The target is a ComN-like post-transcriptional regulator from Alicyclobacillus, possibly a single domain of it.

Target sequence: MDPFQLPSIAEHKAAILDLCRAKIEEFKLLGYDQVDFDEFWSYIESKVRFGIQLHELVELILSVRITDYMNYLTVNAYRQLDGGFGEPSRS

Starting nanobody, numbered sequentially along the chain: EVQLVESGGGLVQPGGSLRLSCVGSGRRFGLYIMGWYRQAPGQEPEFLARIFNPDDIKYADSVKGRFTISRDLAKSTVYLQMDYLKPEDTAVYYCNAESILTEREAWGQGTQVTVSS

Every structure and binding outcome here is a computed prediction, and none has been measured.

## Mutant N53S

Under the N53S mutation, interaction with the target is predicted to be disfavoured relative to the starting design, which is the current lead. Asn53, in CDR2, rests against the target's loop residue Gly51. The shorter serine may fail to reach this loop, but the mutant has no reliable docked model in which to check.

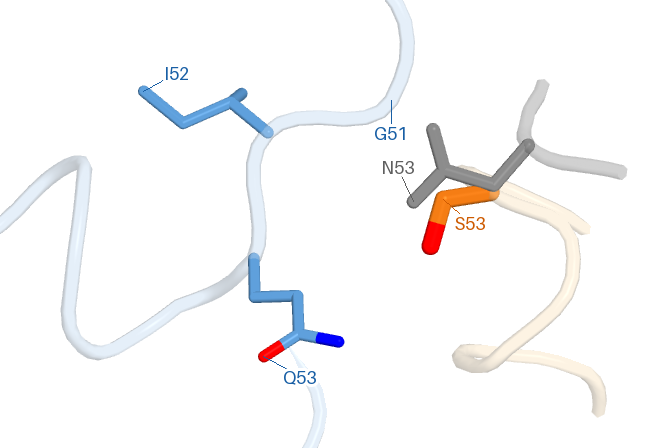
N53S beside target Gly51, Ile52 and Gln53, with the old side chain gray, the new one orange and target residues blue. Each close-up shows one of several predicted models, with close polar atoms joined by dashes; the text counts only contacts that most of the models share.

## Mutant Y32G

With Y32G on the binder, predicted binding falls below that of the current lead. Tyr32 of CDR1 only grazes the target's Glu45, so lost contact explains little, and the mutant cannot be placed with confidence. Replacing a ring with flexible glycine may loosen CDR1 itself.

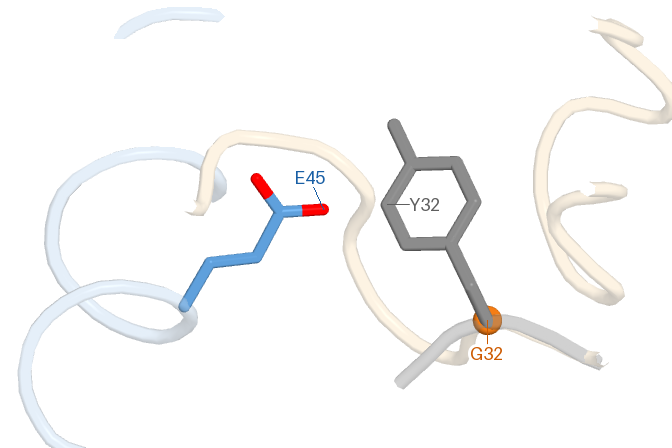
Y32G laid onto the current lead's pose, near target Glu45.

## Mutant L101E

Following L101E, the binder is expected to bind more weakly. Leu101 of CDR3 lies against the target's Lys13, Ile16 and Trp41, and the glutamate mutant finds no dependable pose. Although a lysine is nearby, this surface is largely nonpolar, and stripping water from a carboxylate probably costs more than charge pairing could repay.

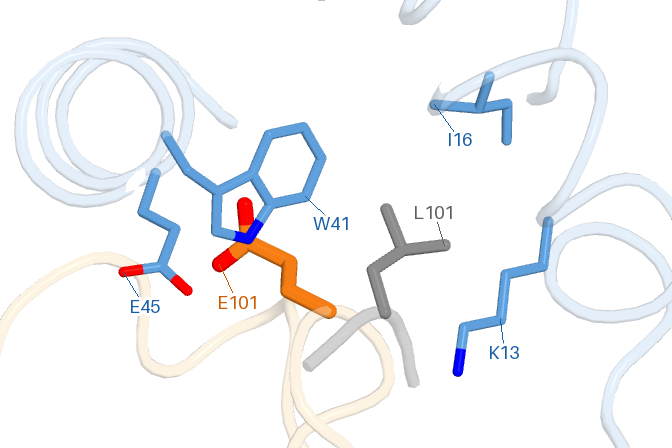
L101E laid onto the current lead's pose, with target Lys13, Ile16, Trp41 and Glu45.

## Mutant T102I

There is reason to expect that T102I makes binding stronger. Thr102 of CDR3 touches the target's Trp41, and isoleucine keeps that contact while also reaching Phe37. Both side chains are beta-branched, but isoleucine is longer and has no hydroxyl, which likely suits these aromatic rings. Although the binder's Arg28 stops packing on target Glu45, the mutant becomes the current lead.

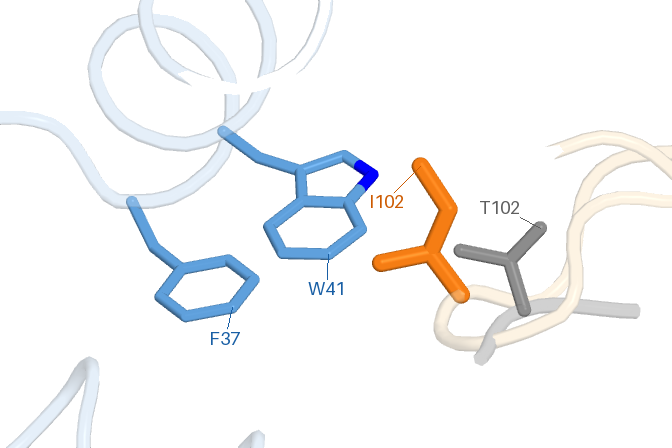
T102I beside target Phe37 and Trp41.

## Mutant P54F

When P54F is introduced into the current lead, predicted binding is greatly weakened. Pro54 of CDR2 sits against the target's Phe50. An aromatic partner for that ring seems reasonable, yet no convincing complex emerges. Phenylalanine may be too bulky, or the loop may need proline's restricted backbone.

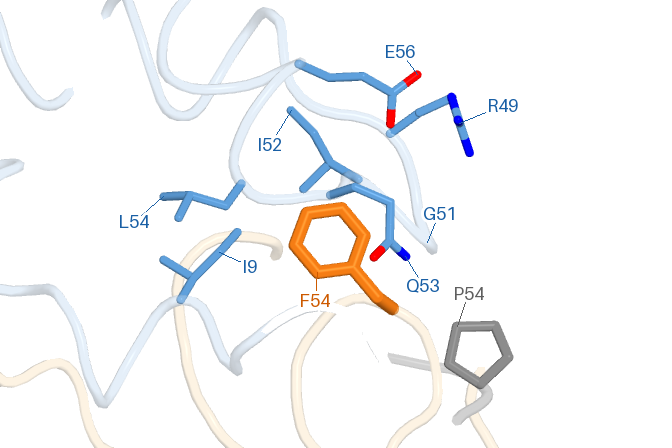
P54F laid onto the current lead's pose, near target residues including Arg49, Gly51 and Ile52.

## Mutant D56Y

Under D56Y, interaction with the target is predicted to be strongly disfavoured. In the current lead, Asp56 of CDR2 hydrogen-bonds to the target's Ser8. The mutant's placement is uncertain, but tyrosine carries its hydroxyl much farther from the backbone and probably cannot replace a compact acceptor.

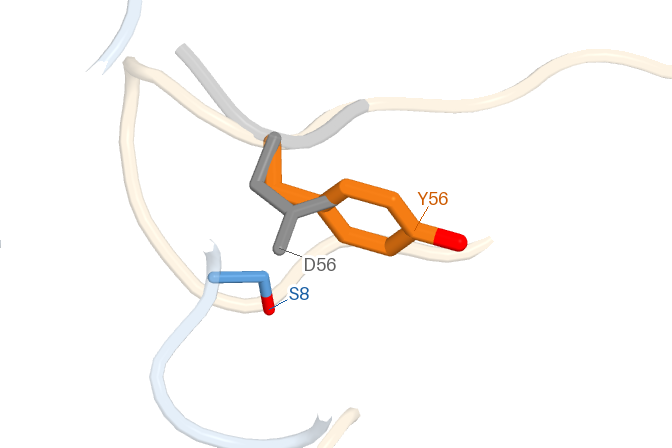
D56Y laid onto the current lead's pose, beside target Ser8.

## Mutant F29L

F29L on the binder raises predicted binding above that of the current lead. Phe29 of CDR1 has no consistent target contact, and leucine merely brushes the target's Phe50, while the binder's Pro54 loses its contact with that ring. These contacts do not explain the gain, though a smaller hydrophobic residue might let CDR1 settle better. The mutant becomes the current lead, carrying T102I and F29L.

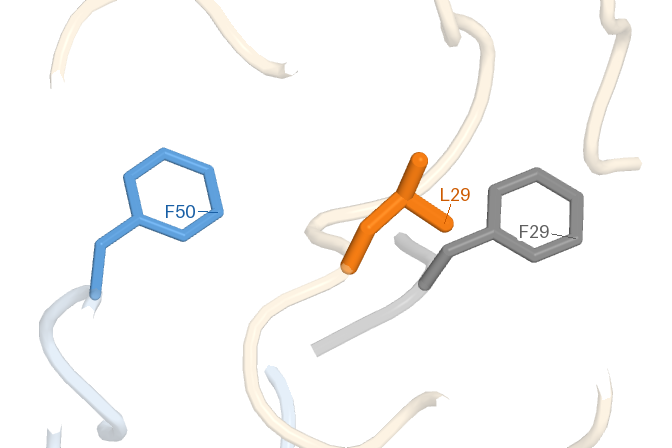
F29L near target Phe50.

## Mutant L29H

Following L29H, the binder is expected to bind much more weakly. Leu29 makes only glancing contact with the target's Phe50, yet histidine leaves the complex without a well-defined pose. An effect this large suggests a role in supporting CDR1, which a polar ring may fill poorly.

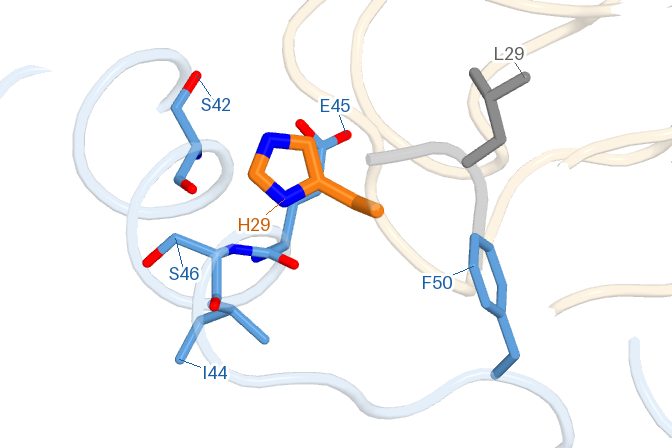
L29H laid onto the current lead's pose, with target residues including Glu45, Ser46 and Phe50.

## Mutant L31F

There is reason to expect that L31F makes binding far weaker. Leu31 of CDR1 nestles among the target's Trp41, Ile44, Glu45, Val48 and Leu57, and the mutant does not dock reliably. Phenylalanine is also hydrophobic, so the likely problem is shape: a broad, rigid ring in a space that leucine already fills.

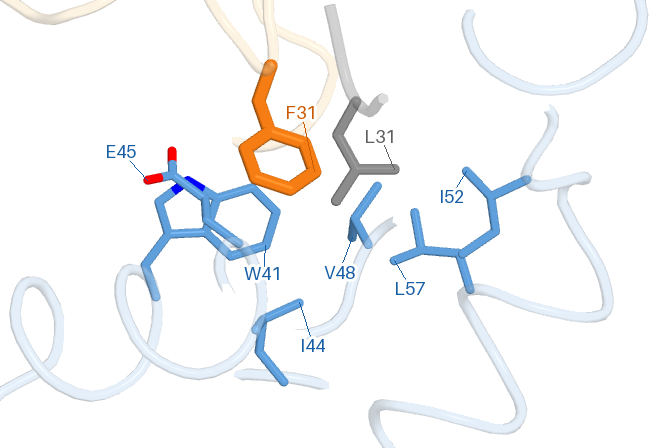
L31F among target Trp41, Ile44, Glu45, Val48, Ile52 and Leu57.

## Mutant D56R

When D56R is introduced, predicted binding is sharply weakened. Asp56 now lies against the target's Leu6 as well as hydrogen-bonding to Ser8, whereas the arginine mutant has no trustworthy pose. Arginine reverses the charge and offers donors in place of acceptors. Like tyrosine, it is probably too long for this site.

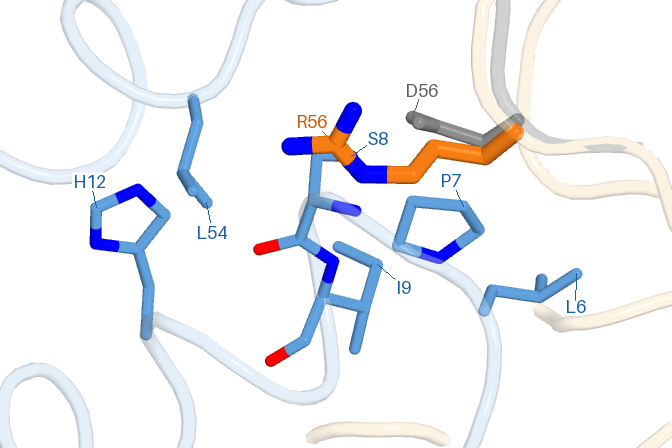
D56R laid onto the current lead's pose, near target residues including Leu6, Pro7, Ser8 and Ile9.

## Mutant S99M

Under S99M, interaction with the target is expected to be heavily disfavoured. Ser99 of CDR3 hydrogen-bonds to the target's Trp41. Methionine removes the hydroxyl and adds bulk beside a ring that other binder residues already surround. Either change could be why no clear binding mode is found.

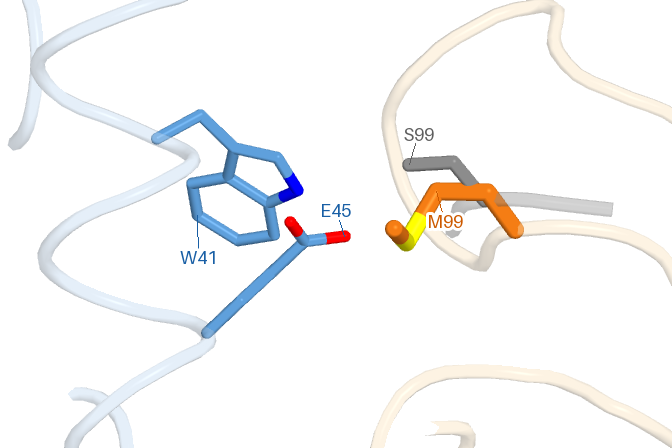
S99M beside target Trp41 and Glu45.

## Mutant N53R

With N53R on the binder, predicted binding stays about level with the current lead. Asn53 now skims the target's Ile52 and Gln53, and arginine does the same while also brushing Gly51. Elsewhere, the binder's Arg28 gains packing on target Arg49, and its Arg104 a hydrogen bond to target Ser42, without clear benefit. This position seems open enough for a long polar side chain, and the mutation is not kept.

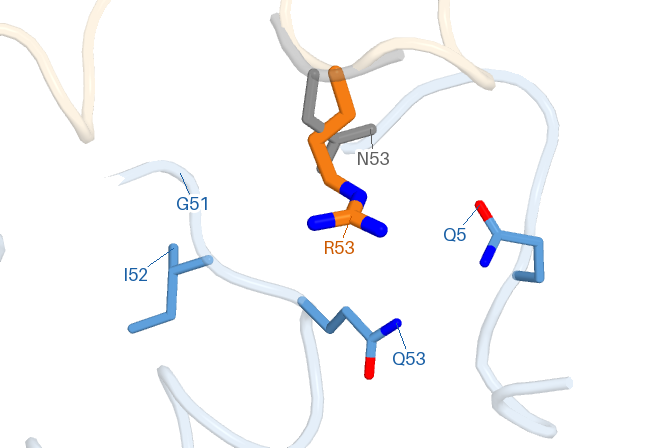
N53R near target Gln5, Gly51, Ile52 and Gln53.

## Mutant I33F

Following I33F, the binder is predicted to bind more strongly. Ile33 of CDR1 contacts the target's loop residue Leu6, whereas phenylalanine lies against helical Ile9 and Ala10, a nonpolar surface that plausibly suits a flat ring. The binder's Asp56 gains packing on target Ser8, and its Arg28 settles against target Arg49 despite their like charges. I33F joins T102I and F29L in the current lead.

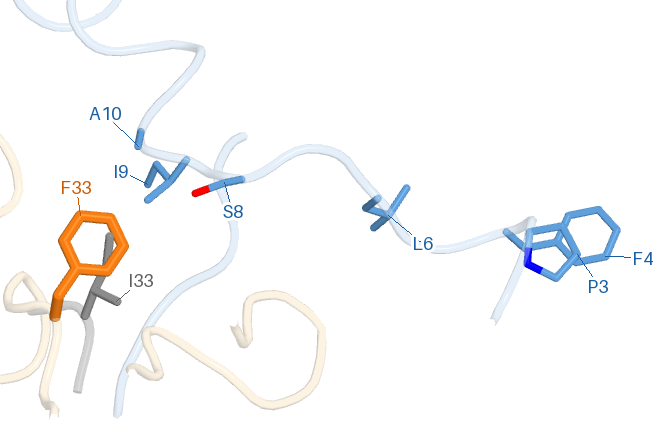
I33F with target residues including Leu6, Ser8, Ile9 and Ala10.

## Mutant G30L

There is reason to expect that G30L makes binding much weaker. Gly30 of CDR1 scarcely meets the target's Val48, while leucine packs against Val48, Arg49 and Phe50. However, the binder's Arg27 loses its salt bridge to target Glu45, and its Arg28 leaves target Arg49. The added side chain probably displaces CDR1 or forbids a backbone shape that glycine allows. New contacts at one position can cost more in their surroundings than they earn.

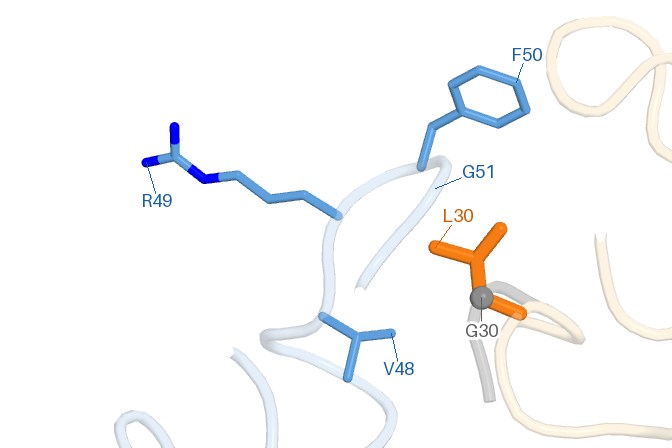
G30L beside target Val48, Arg49, Phe50 and Gly51.

## Mutant I102W

When I102W is introduced into the current lead, predicted binding is greatly weakened. Ile102 covers the target's Phe37, Asp38 and Trp41, but tryptophan retains only Phe37. The binder's Tyr32 and Arg28 also lose their packing on target Glu45 and Arg49, respectively. New contacts, including a salt bridge from binder Arg104 to target Asp38, do not compensate. Taken with T102I, this suggests room for a medium hydrophobic side chain but not for an indole.

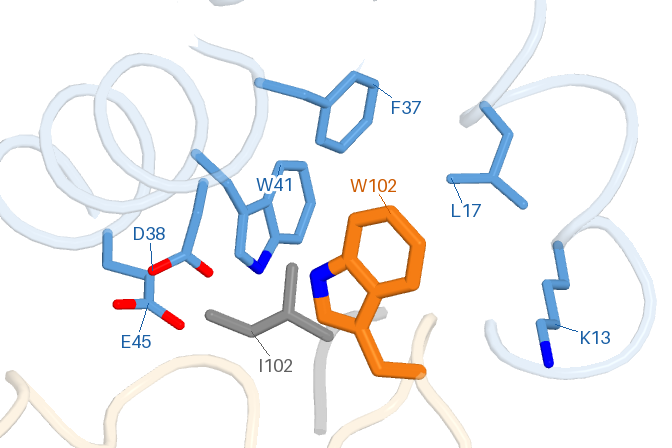
I102W with target residues including Phe37, Asp38 and Trp41.

## Mutant D56L

Under D56L, interaction with the target is predicted to be strongly disfavoured. In the current lead, Asp56 hydrogen-bonds to the target's Ser8 and the backbone of Ile9. Leucine can form neither bond and only grazes Leu6. The binder's Tyr32, Phe33 and Ala74 also lose contact with target Glu45, Ala10 and Phe50, respectively. Because leucine branches like aspartate and is much closer to it in size than tyrosine or arginine, the carboxylate itself appears to matter.

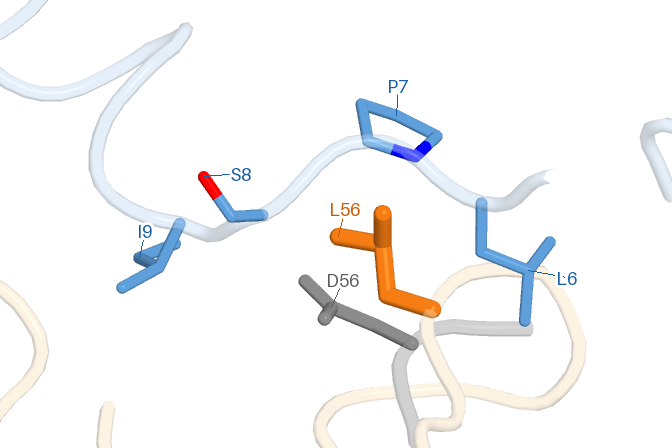
D56L beside target Leu6, Pro7, Ser8 and Ile9.

## Mutant R104N

R104N on the binder lowers predicted binding relative to the current lead. Arg104 of CDR3 forms a salt bridge with the target's Glu45 and a hydrogen bond with Ser42. Asparagine holds no lasting contact, presumably because it is short and uncharged. Nearby, the binder's Arg28 loses its hold on the target's Ser46 backbone and Arg49, and its Tyr32 leaves target Glu45.

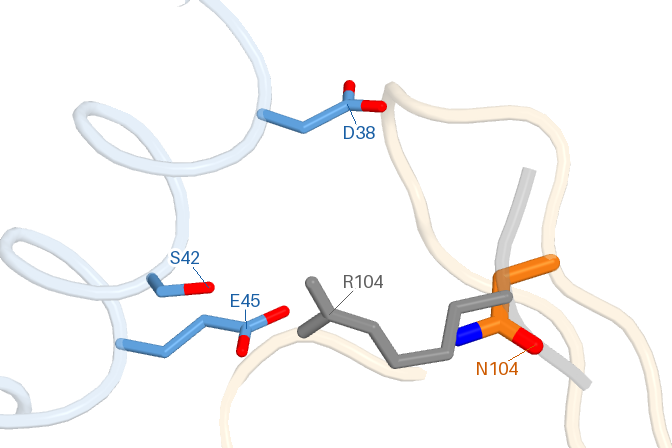
R104N near target Asp38, Ser42 and Glu45.

## Mutant L101N

Following L101N, the binder is expected to bind more weakly. Leu101 now spans the target's Lys13, Ile16, Leu17, Phe37 and Trp41, of which asparagine keeps only Trp41. Contacts shift elsewhere too: the binder's Asp55 gains a hydrogen bond to target Gln53, for example, while its Ala74 leaves target Phe50. As with glutamate, a polar side chain seems ill matched to this hydrophobic patch.

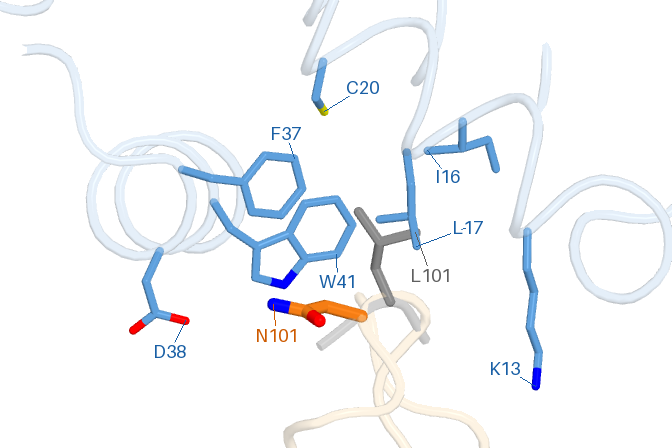
L101N among target residues including Lys13, Ile16, Leu17, Phe37 and Trp41.

## The resulting design

The best design overall carries F29L, I33F and T102I. Its interface is modelled with confidence, and its predicted binding is far better than that of the starting nanobody.

Final sequence: EVQLVESGGGLVQPGGSLRLSCVGSGRRLGLYFMGWYRQAPGQEPEFLARIFNPDDIKYADSVKGRFTISRDLAKSTVYLQMDYLKPEDTAVYYCNAESILIEREAWGQGTQVTVSS

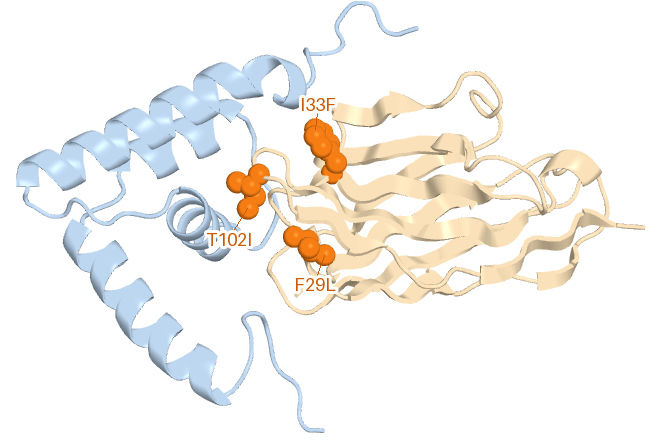
The whole final complex, with the target pale blue, the binder pale orange and the side chains that differ from the start as orange spheres.

## What the target wants

The predictions favor closely fitted hydrophobic side chains around the target's Trp41. Binder Leu31 packs toward target Ile44, Val48 and Leu57, binder Leu101 toward target Ile16, Leu17 and Phe37, and binder Ile102 across target Phe37 and Trp41. The target's Ile9 is covered by the binder's Phe33, Phe52 and Ile100, with phenylalanine preferred to isoleucine at 33. The target's Phe50 meets framework Leu73 and Ala74, which were not varied.

Around this core, the models favor specific polar partners: aspartate at binder position 56 for target Ser8 and the Ile9 backbone, serine at 99 for target Trp41, and arginine at 104 for target Ser42 and Glu45. The binder's Arg27 also pairs with target Glu45. Binder positions that may shape the loops do best, among the residues tried, with Leu29, Gly30, Tyr32 and Pro54, while position 53 accepts asparagine or arginine.

The predictions argue against large rings at binder positions 31, 54 and 102, added bulk at 30 and 99, polar residues at 29 and 101, serine at 53, and giving up the charged groups at 56 and 104. They favor extra hydrophobic surface only where it fits without disturbing the neighbouring hydrogen bonds and salt bridges.